# Designing an antibody Fv against ParB

The target is the chromosome partitioning protein ParB from Alphaproteobacteria: MMNEVLVRLDEIYVPVKLRKTLDEAEIEKIAESVMAEEAQRPVQVRQGKGRYVLISGLNQLEAVRALGEDTIQALIVQARRT

The starting Fv, numbered sequentially along each chain, is: VH: QVQLVQSGAEVKKPGSSVKVSCKASGGFYLDDYVSWVRQAPGQGLEWMGWIRLINDKTNYAQKFQGRVIITADESSNTAYMELNSLKSEDTAVYYCAKKDVTDDYPSLFDYHSGLDIWGQGTMVTVSS VL: DIVLTQTPLSLPVSLGDQASISCRSSQSLKYPKRDDNLHWYLQKPGQSPKLLIYKVSNRESGVPDRFSGSGSGTDFTLKISRVEAEDLGVYFCSQNKFFSPRTFGAGTKLELK

Predicted structure:
Amino acid sequence: MMNEVLVRLDEIYVPVKLRKTLDEAEIEKIAESVMAEEAQRPVQVRQGKGRYVLISGLNQLEAVRALGEDTIQALIVQARRT
Amino acid sequence: QVQLVQSGAEVKKPGSSVKVSCKASGGFYLDDYVSWVRQAPGQGLEWMGWIRLINDKTNYAQKFQGRVIITADESSNTAYMELNSLKSEDTAVYYCAKKDVTDDYPSLFDYHSGLDIWGQGTMVTVSS
Amino acid sequence: DIVLTQTPLSLPVSLGDQASISCRSSQSLKYPKRDDNLHWYLQKPGQSPKLLIYKVSNRESGVPDRFSGSGSGTDFTLKISRVEAEDLGVYFCSQNKFFSPRTFGAGTKLELK
């Protein structure tokens, strides 16, 4: 059963590879959407040791963080099986 | 504490280009932003653009789009600003500046603040 | 671009006076849960700008407590409770609503009468 849950931002680790893909212009658009109270898609995380690991939604995460939120909606997914 | 040390003053002719360097004496962090700000004599401060060091992505002020190129060399801890097609109106002191961030992977929030580390400035004079 | 309008452009004072500088933004800088990204710099003659106040009211390390910042949204103020000789120079407000573009006010020259 997959559910959206609120996850604390400080419990989410962002891998270096994902960090390099940050898009500042997209973050600004998302932040404006959040301030306008528009619906937001959850980020995807996997359970890591001690913290969640971000799988997707970096720009969403950073927009929410920039606006001063402490939590974000997340889907907890299984590790990728490449 | 990081210090930003810039290259020396330059005198240029109209139509030429200038490339100003900015070296971080304590090194840059992996995910740093370096901004360039200029100040014409007796005038205010004007932001030109930034470079994000982790991926070399740039963002330029509209006024300078097409004339400015901001680059960085991680191996030498140096950022560069090149301004092309110089005009007399480009006579100014050019500064590099950044937010002092002590984490290799800071949040975006850490960069939503004032510029607290400034280079000493580089005077560029454009005259015939 | 967000325009910042500073008043006054020149502020003559005597040492020991209180000084007050206004910065008005053409758009609201208000965040729901964080301080507005409005900052104050001092530039002394022949020097680089120095950050004094960040995010409206937070003093940068080493800045004396006679400097204070206030305001929200579109109207912001820098106050100096007792002007000292080292405070003379040009004061700029600046904003960076998110990352860019950063803009600056035209400056306020604090100078002796």

All structures and binding outcomes here are predictions rather than measurements.

## Candidate 1

Heavy-chain P106D, L108E and F109L accompany light-chain R34T. Of the heavy-chain residues, only L108 has steady contacts, with target L22 and E62. Light-chain R34 hydrogen-bonds to the target backbone at R65 and A66.

The ranking is essentially unchanged, so the starting design remains the working design. Light-chain T34 loses those bonds, but heavy-chain L109 takes over from L108, and D106 forms a salt bridge with target R51. Gains and losses may cancel.

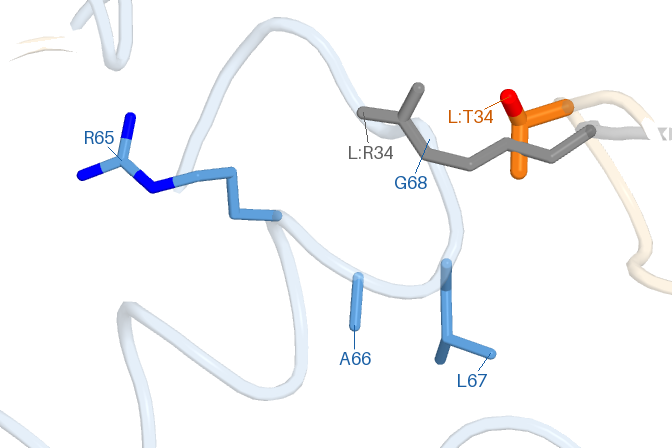
Light-chain R34T beside target R65, A66, L67 and G68, with the old side chain gray, the new one orange and target residues blue. The close-ups each come from a single predicted structure, whose polar contacts are dashed; the text goes by what most predictions agree on, which may be fewer bonds.

## Candidate 2

The heavy chain receives W50Y, N55S and Y105H. W50 rests against target E24, N55 hydrogen-bonds to the backbone of target K20, and Y105 has no steady partner.

The candidate ranks level and is set aside. The smaller Y50 only grazes E24, and S55 touches K20 without the bond, suggesting that neither original interaction is essential.

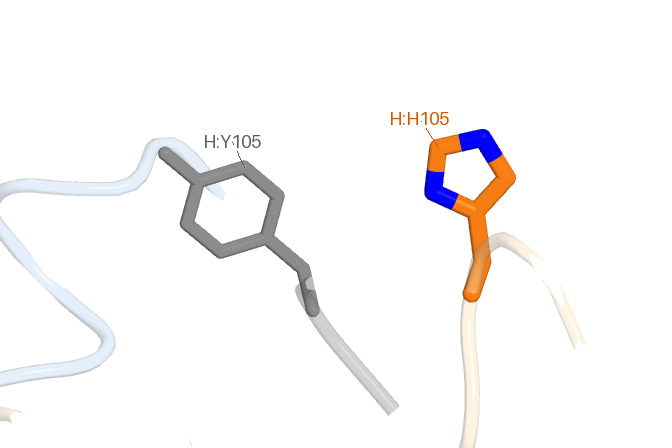
Heavy-chain Y105H, with the old binder overlaid on the new pose and no target residue near enough to draw.

## Candidate 3

Heavy-chain Y105F removes a hydroxyl from a residue without steady contacts. Light-chain S100Y enlarges one that brushes target E28.

Predicted binding is about the same, and neither substitution is kept. Light-chain Y100 reaches target E24 while F98 trades target L67 for E32, apparently with little net benefit.

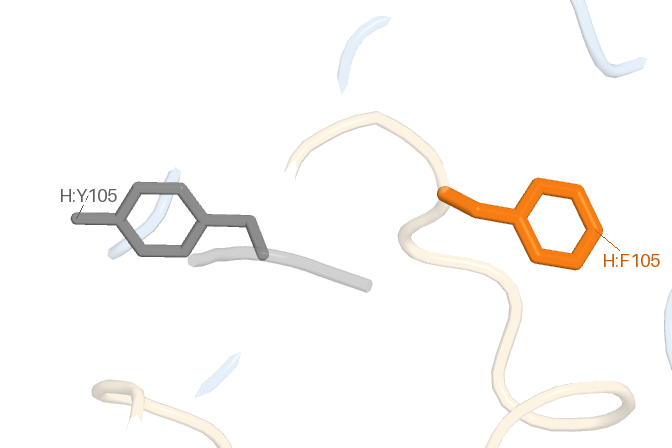
Heavy-chain Y105F, with the old binder overlaid on the new pose and no target residue within drawing range.

## Candidate 4

Heavy-chain S107K replaces a serine lying against target R65. Light-chain P32G replaces a proline lying against target M35 and L67.

This pair ranks better and becomes the working design. Neither new residue makes much contact, but light-chain Y31 now meets M35, and the heavy-chain D104 backbone hydrogen-bonds to target R19. Glycine's flexibility may let the light-chain loop settle differently, although the two effects cannot be separated.

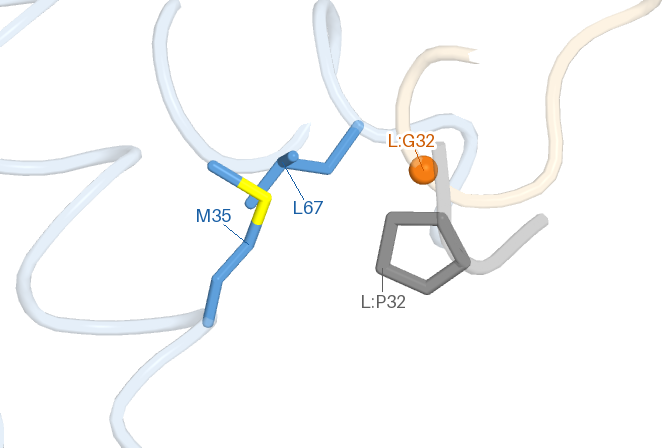
Light-chain P32G near target M35 and L67.

## Candidate 5

Heavy-chain R52N, I54W and Y105H join light-chain F99S. R52 touches target L22 and hydrogen-bonds to the R19 backbone, I54 lies against target R19 and K20, and Y105 skims target R51 and R65. F99 covers target I27 and E28.

The candidate comes out behind in the prediction and is dropped. Heavy-chain N52 and H105 and light-chain S99 hydrogen-bond to target E24, R51 and E28, respectively. These bonds may not repay the lost packing at I27 and the backbone bonds lost by heavy-chain R52 and light-chain R34.

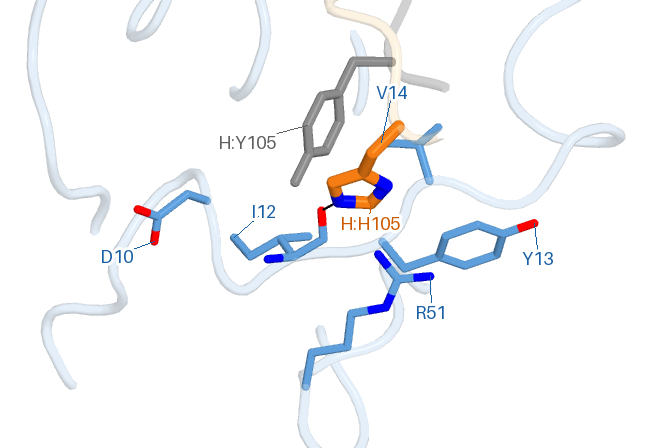
Heavy-chain Y105H near target Y13, V14 and R51, with the old binder overlaid on the new pose.

## Candidate 6

Heavy-chain K107G and light-chain N37E alter residues with no steady target contact.

The ranking holds level, and the working design stays. Heavy-chain G107 lightly touches target E62 and R65, and the neighboring L108 backbone bonds to E62. Light-chain R34 loses its bond to target A66, perhaps offsetting the gains.

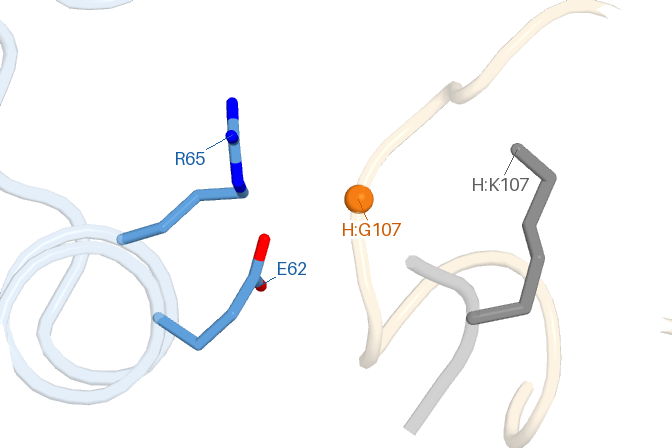
Heavy-chain K107G near target E62 and R65, with the old binder overlaid on the new pose.

## Candidate 7

Heavy-chain R52D, N55D and Y111F are combined with light-chain F99H. R52 and N55 bond to the target backbone at R19 and K20, Y111 lacks a steady partner, and F99 covers target I27 and E28.

Predicted binding is far weaker, and the candidate is discarded. No reliable pose emerges, so contacts cannot explain the result. Reversing the charge at heavy-chain 52, near acidic target E24, is one plausible cause.

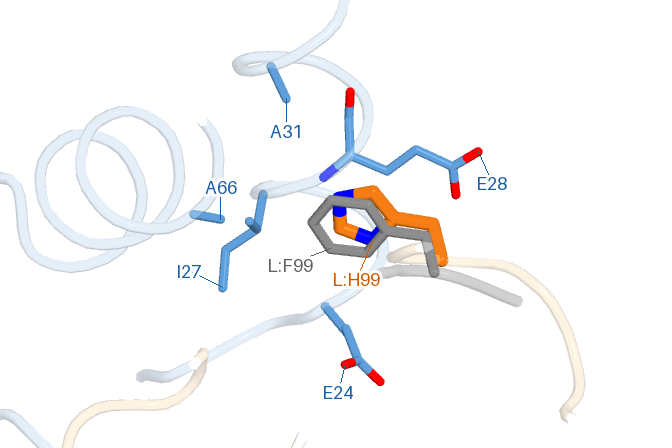
Light-chain F99H near target E24, I27 and E28.

## Candidate 8

The heavy chain takes D104E and K107S. D104 forms a salt bridge with target R51 and a backbone hydrogen bond with target R19, while K107 has no steady contact.

The pair is inferior by the score and is not kept. S107 regains target R65, but E104 only brushes R19. Glutamate preserves the charge, yet its extra length may spoil the geometry.

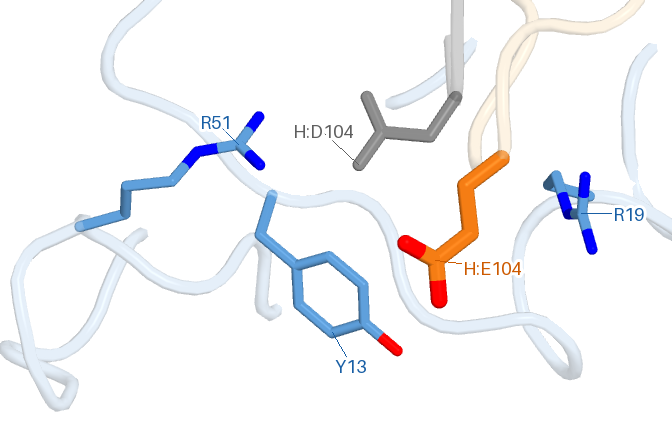
Heavy-chain D104E near target Y13, R19 and R51.

## Candidate 9

The substitutions are heavy-chain N55D, K107G and Y111L. Only N55 has a steady contact, its hydrogen bond to the target K20 backbone.

This candidate comes out ahead in the prediction and becomes the working design. D55 lies against K20 without that bond. Heavy-chain R52 shifts to bond with the target L22 backbone and pair with E24, while heavy-chain D31 pairs with target R19. Better charge matching may contribute, though no substitution is isolated.

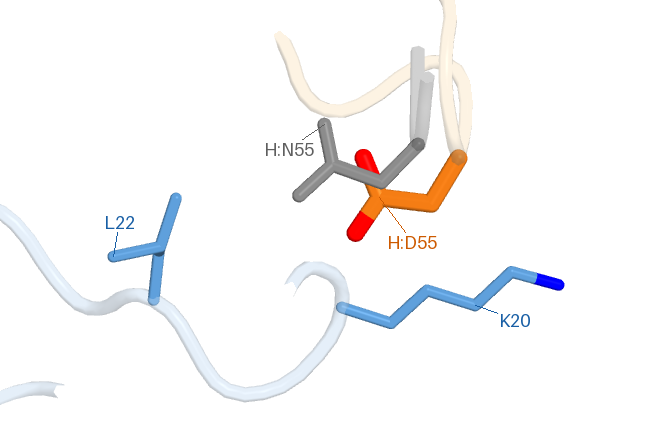
Heavy-chain N55D near target K20 and L22.

## Candidate 10

Heavy-chain D55N, D104E and H112Q come next. D55 rests against target K20, D104 now forms a salt bridge with target R19, and H112 grazes target E24.

The candidate ranks worse and is dropped. N55 recovers its backbone bond, but E104 loses the salt bridge and Q112 has no steady partner. As in candidate 8, the longer acid at 104 seems a poor fit.

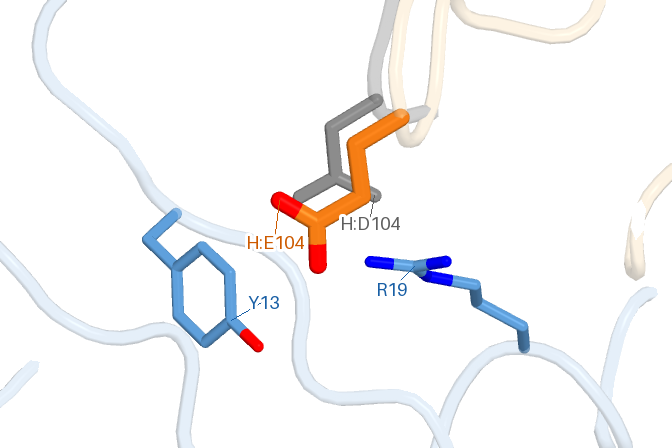
Heavy-chain D104E near target Y13 and R19.

## Candidate 11

Heavy-chain I54V and L108F accompany light-chain Y31F. I54 touches target R19 and K20, and L108 touches target L22 and E62. Y31 lies against target A31, M35 and L67 and hydrogen-bonds to E32.

Predicted binding is much weaker, so the working design stands. Heavy-chain V54 loses R19, and light-chain F31 loses M35 and, lacking a hydroxyl, the E32 bond. Heavy-chain F108 reaches further, to target E24 and I27, but its bulk may disturb the fit.

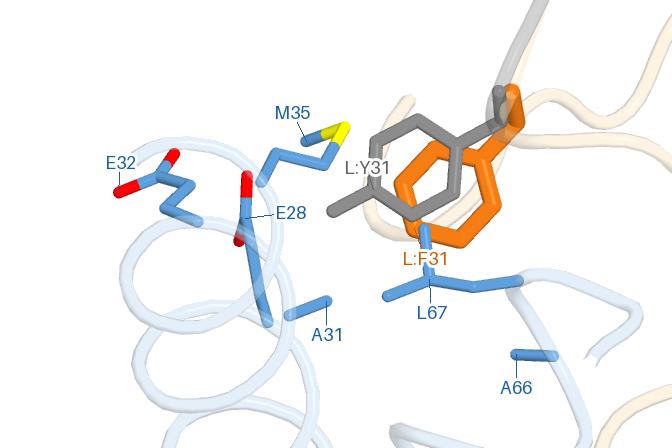
Light-chain Y31F near target A31, E32, M35 and L67.

## Candidate 12

Heavy-chain R52F replaces the arginine engaging target L22 and E24. Light-chain G32K adds a long, charged side chain where glycine skims target M35 and L67.

The pair ranks far worse and is discarded, with no trustworthy pose to inspect. Phenylalanine cannot reproduce arginine's polar bonds, and lysine may suit the hydrophobic patch poorly.

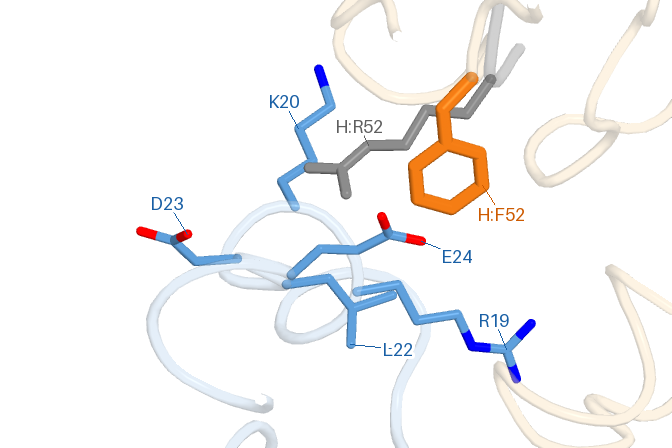
Heavy-chain R52F near target R19, L22 and E24.

## Candidate 13

Heavy-chain I54L and Y105W join light-chain R34K. I54 touches target R19 and K20, while Y105 now lies against target V14, R19 and E62, hydrogen-bonding to the last. R34 shares a backbone hydrogen bond with target L67.

Despite the conservative chemistry, the candidate falls far behind in the prediction and is dropped. Heavy-chain L54 keeps its partners, W105 trades V14 for target L22, and light-chain K34 loses the L67 bond. These shifts do not readily explain so large a decline.

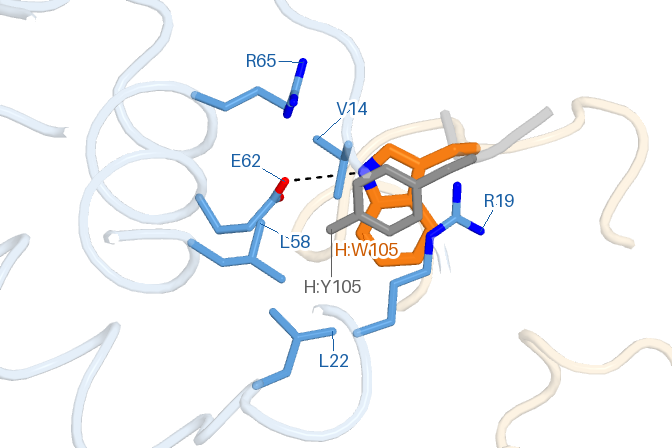
Heavy-chain Y105W near target V14, R19, L22 and E62.

## Candidate 14

The heavy chain receives Y33K and D104V. Y33 hydrogen-bonds to target E24, and D104 pairs with target R19.

Predicted binding is weaker, and neither is retained. K33 forms a salt bridge with E24, but V104 has no steady contact. Since heavy-chain R52 already pairs with E24 in the working design, the added charge may not compensate for losing the aspartate.

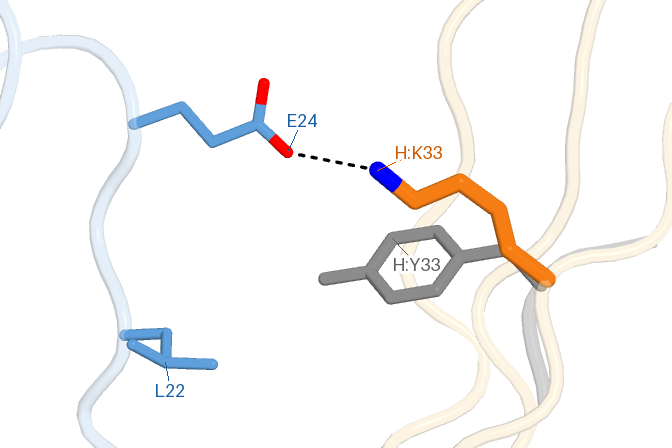
Heavy-chain Y33K near target L22 and E24.

## Candidate 15

Heavy-chain L108I and H112Q are combined with light-chain N37E and F98P. L108 touches target L22 and E62, with a backbone bond to the latter, and H112 grazes target E24. N37 has no steady partner, and F98 lies against target I27 and E28.

The candidate is superior by the score and becomes the working design. Heavy-chain I108 preserves leucine's contacts, and F109 gains target A66. Light-chain P98 makes little contact, but F99 picks up I27 and R34 bonds to the target R65 backbone. The benefit may come from repositioned neighbors, though no single substitution can be credited.

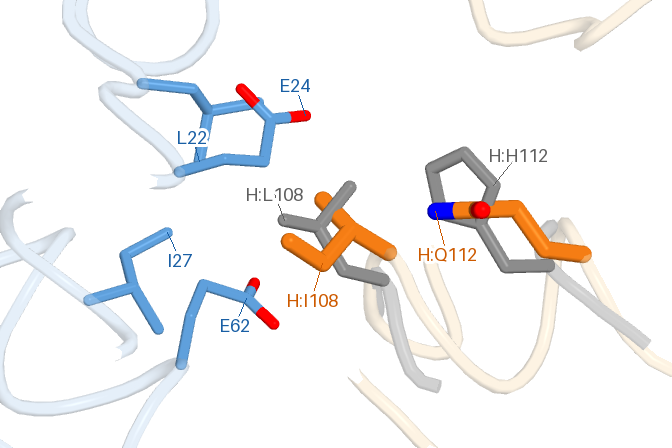
Heavy-chain L108I and H112Q near target L22, E24, I27 and E62.

## Candidate 16

Heavy-chain Y105E and G107E accompany light-chain F99H. Y105 contacts target V14, R19 and E62, G107 skims target E62 and R65, and F99 covers target I27 and E28.

This candidate ranks far worse and is discarded. Light-chain H99 keeps its partners, but heavy-chain E105 abandons the tyrosine's site for target R51, and E107 sits close to negatively charged E62. Lost aromatic packing and charge repulsion probably both contribute.

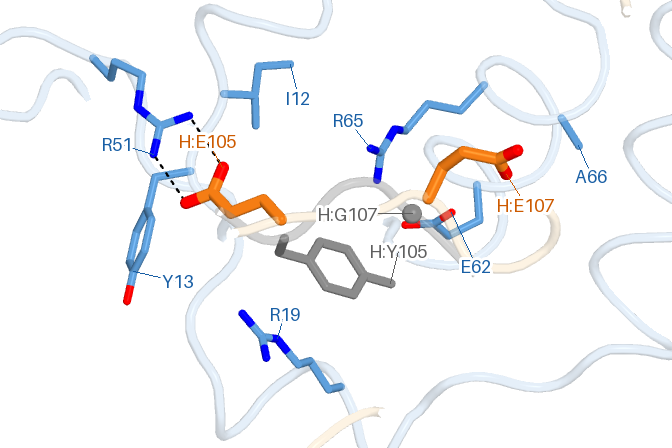
Heavy-chain Y105E and G107E near target R19, R51, E62 and R65.

## What the predictions favor

Candidate 15 is the best overall, ranking far better than the start with a confidently predicted interface. It carries heavy-chain N55D, S107G, L108I, Y111L and H112Q, and light-chain P32G, N37E and F98P.

Its sequence is: VH: QVQLVQSGAEVKKPGSSVKVSCKASGGFYLDDYVSWVRQAPGQGLEWMGWIRLIDDKTNYAQKFQGRVIITADESSNTAYMELNSLKSEDTAVYYCAKKDVTDDYPGIFDLQSGLDIWGQGTMVTVSS VL: DIVLTQTPLSLPVSLGDQASISCRSSQSLKYGKRDDELHWYLQKPGQSPKLLIYKVSNRESGVPDRFSGSGSGTDFTLKISRVEAEDLGVYFCSQNKPFSPRTFGAGTKLELK

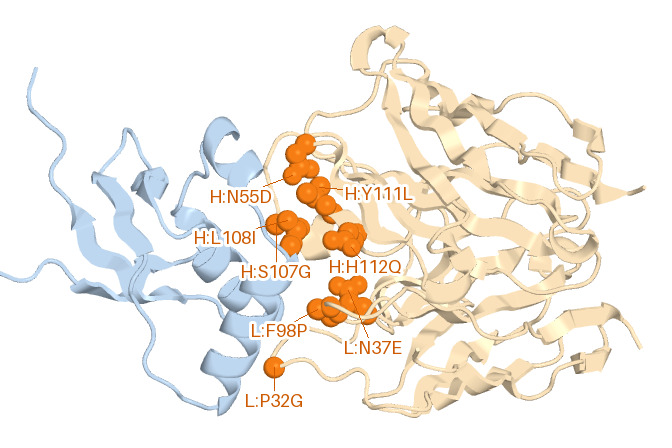
The final complex, with the target pale blue, the binder pale orange and side chains differing from the start as orange spheres.

In the heavy chain, the predictions favor complementary charges: D31 against target R19, and R52 and K57 against target E24. They also favor isoleucine at 54 beside target R19 and K20, tyrosine at 105 across target V14, R19 and E62, and an aliphatic residue at 108 against target L22 and E62.

In the light chain, they favor tyrosine at 31 against target M35, A66 and L67, with glycine beside it at 32, and phenylalanine at 99 over target I27 and E28. Basic K33 and R34 bond to the target backbone around R65 and L67, and K33 pairs with target E69.

The predictions discourage placing an acid at heavy-chain 107, next to target E62, and replacing heavy-chain R52, I54 or D104 or light-chain F99, even where the substitution looks conservative. Because every candidate combines substitutions, these preferences remain inferences.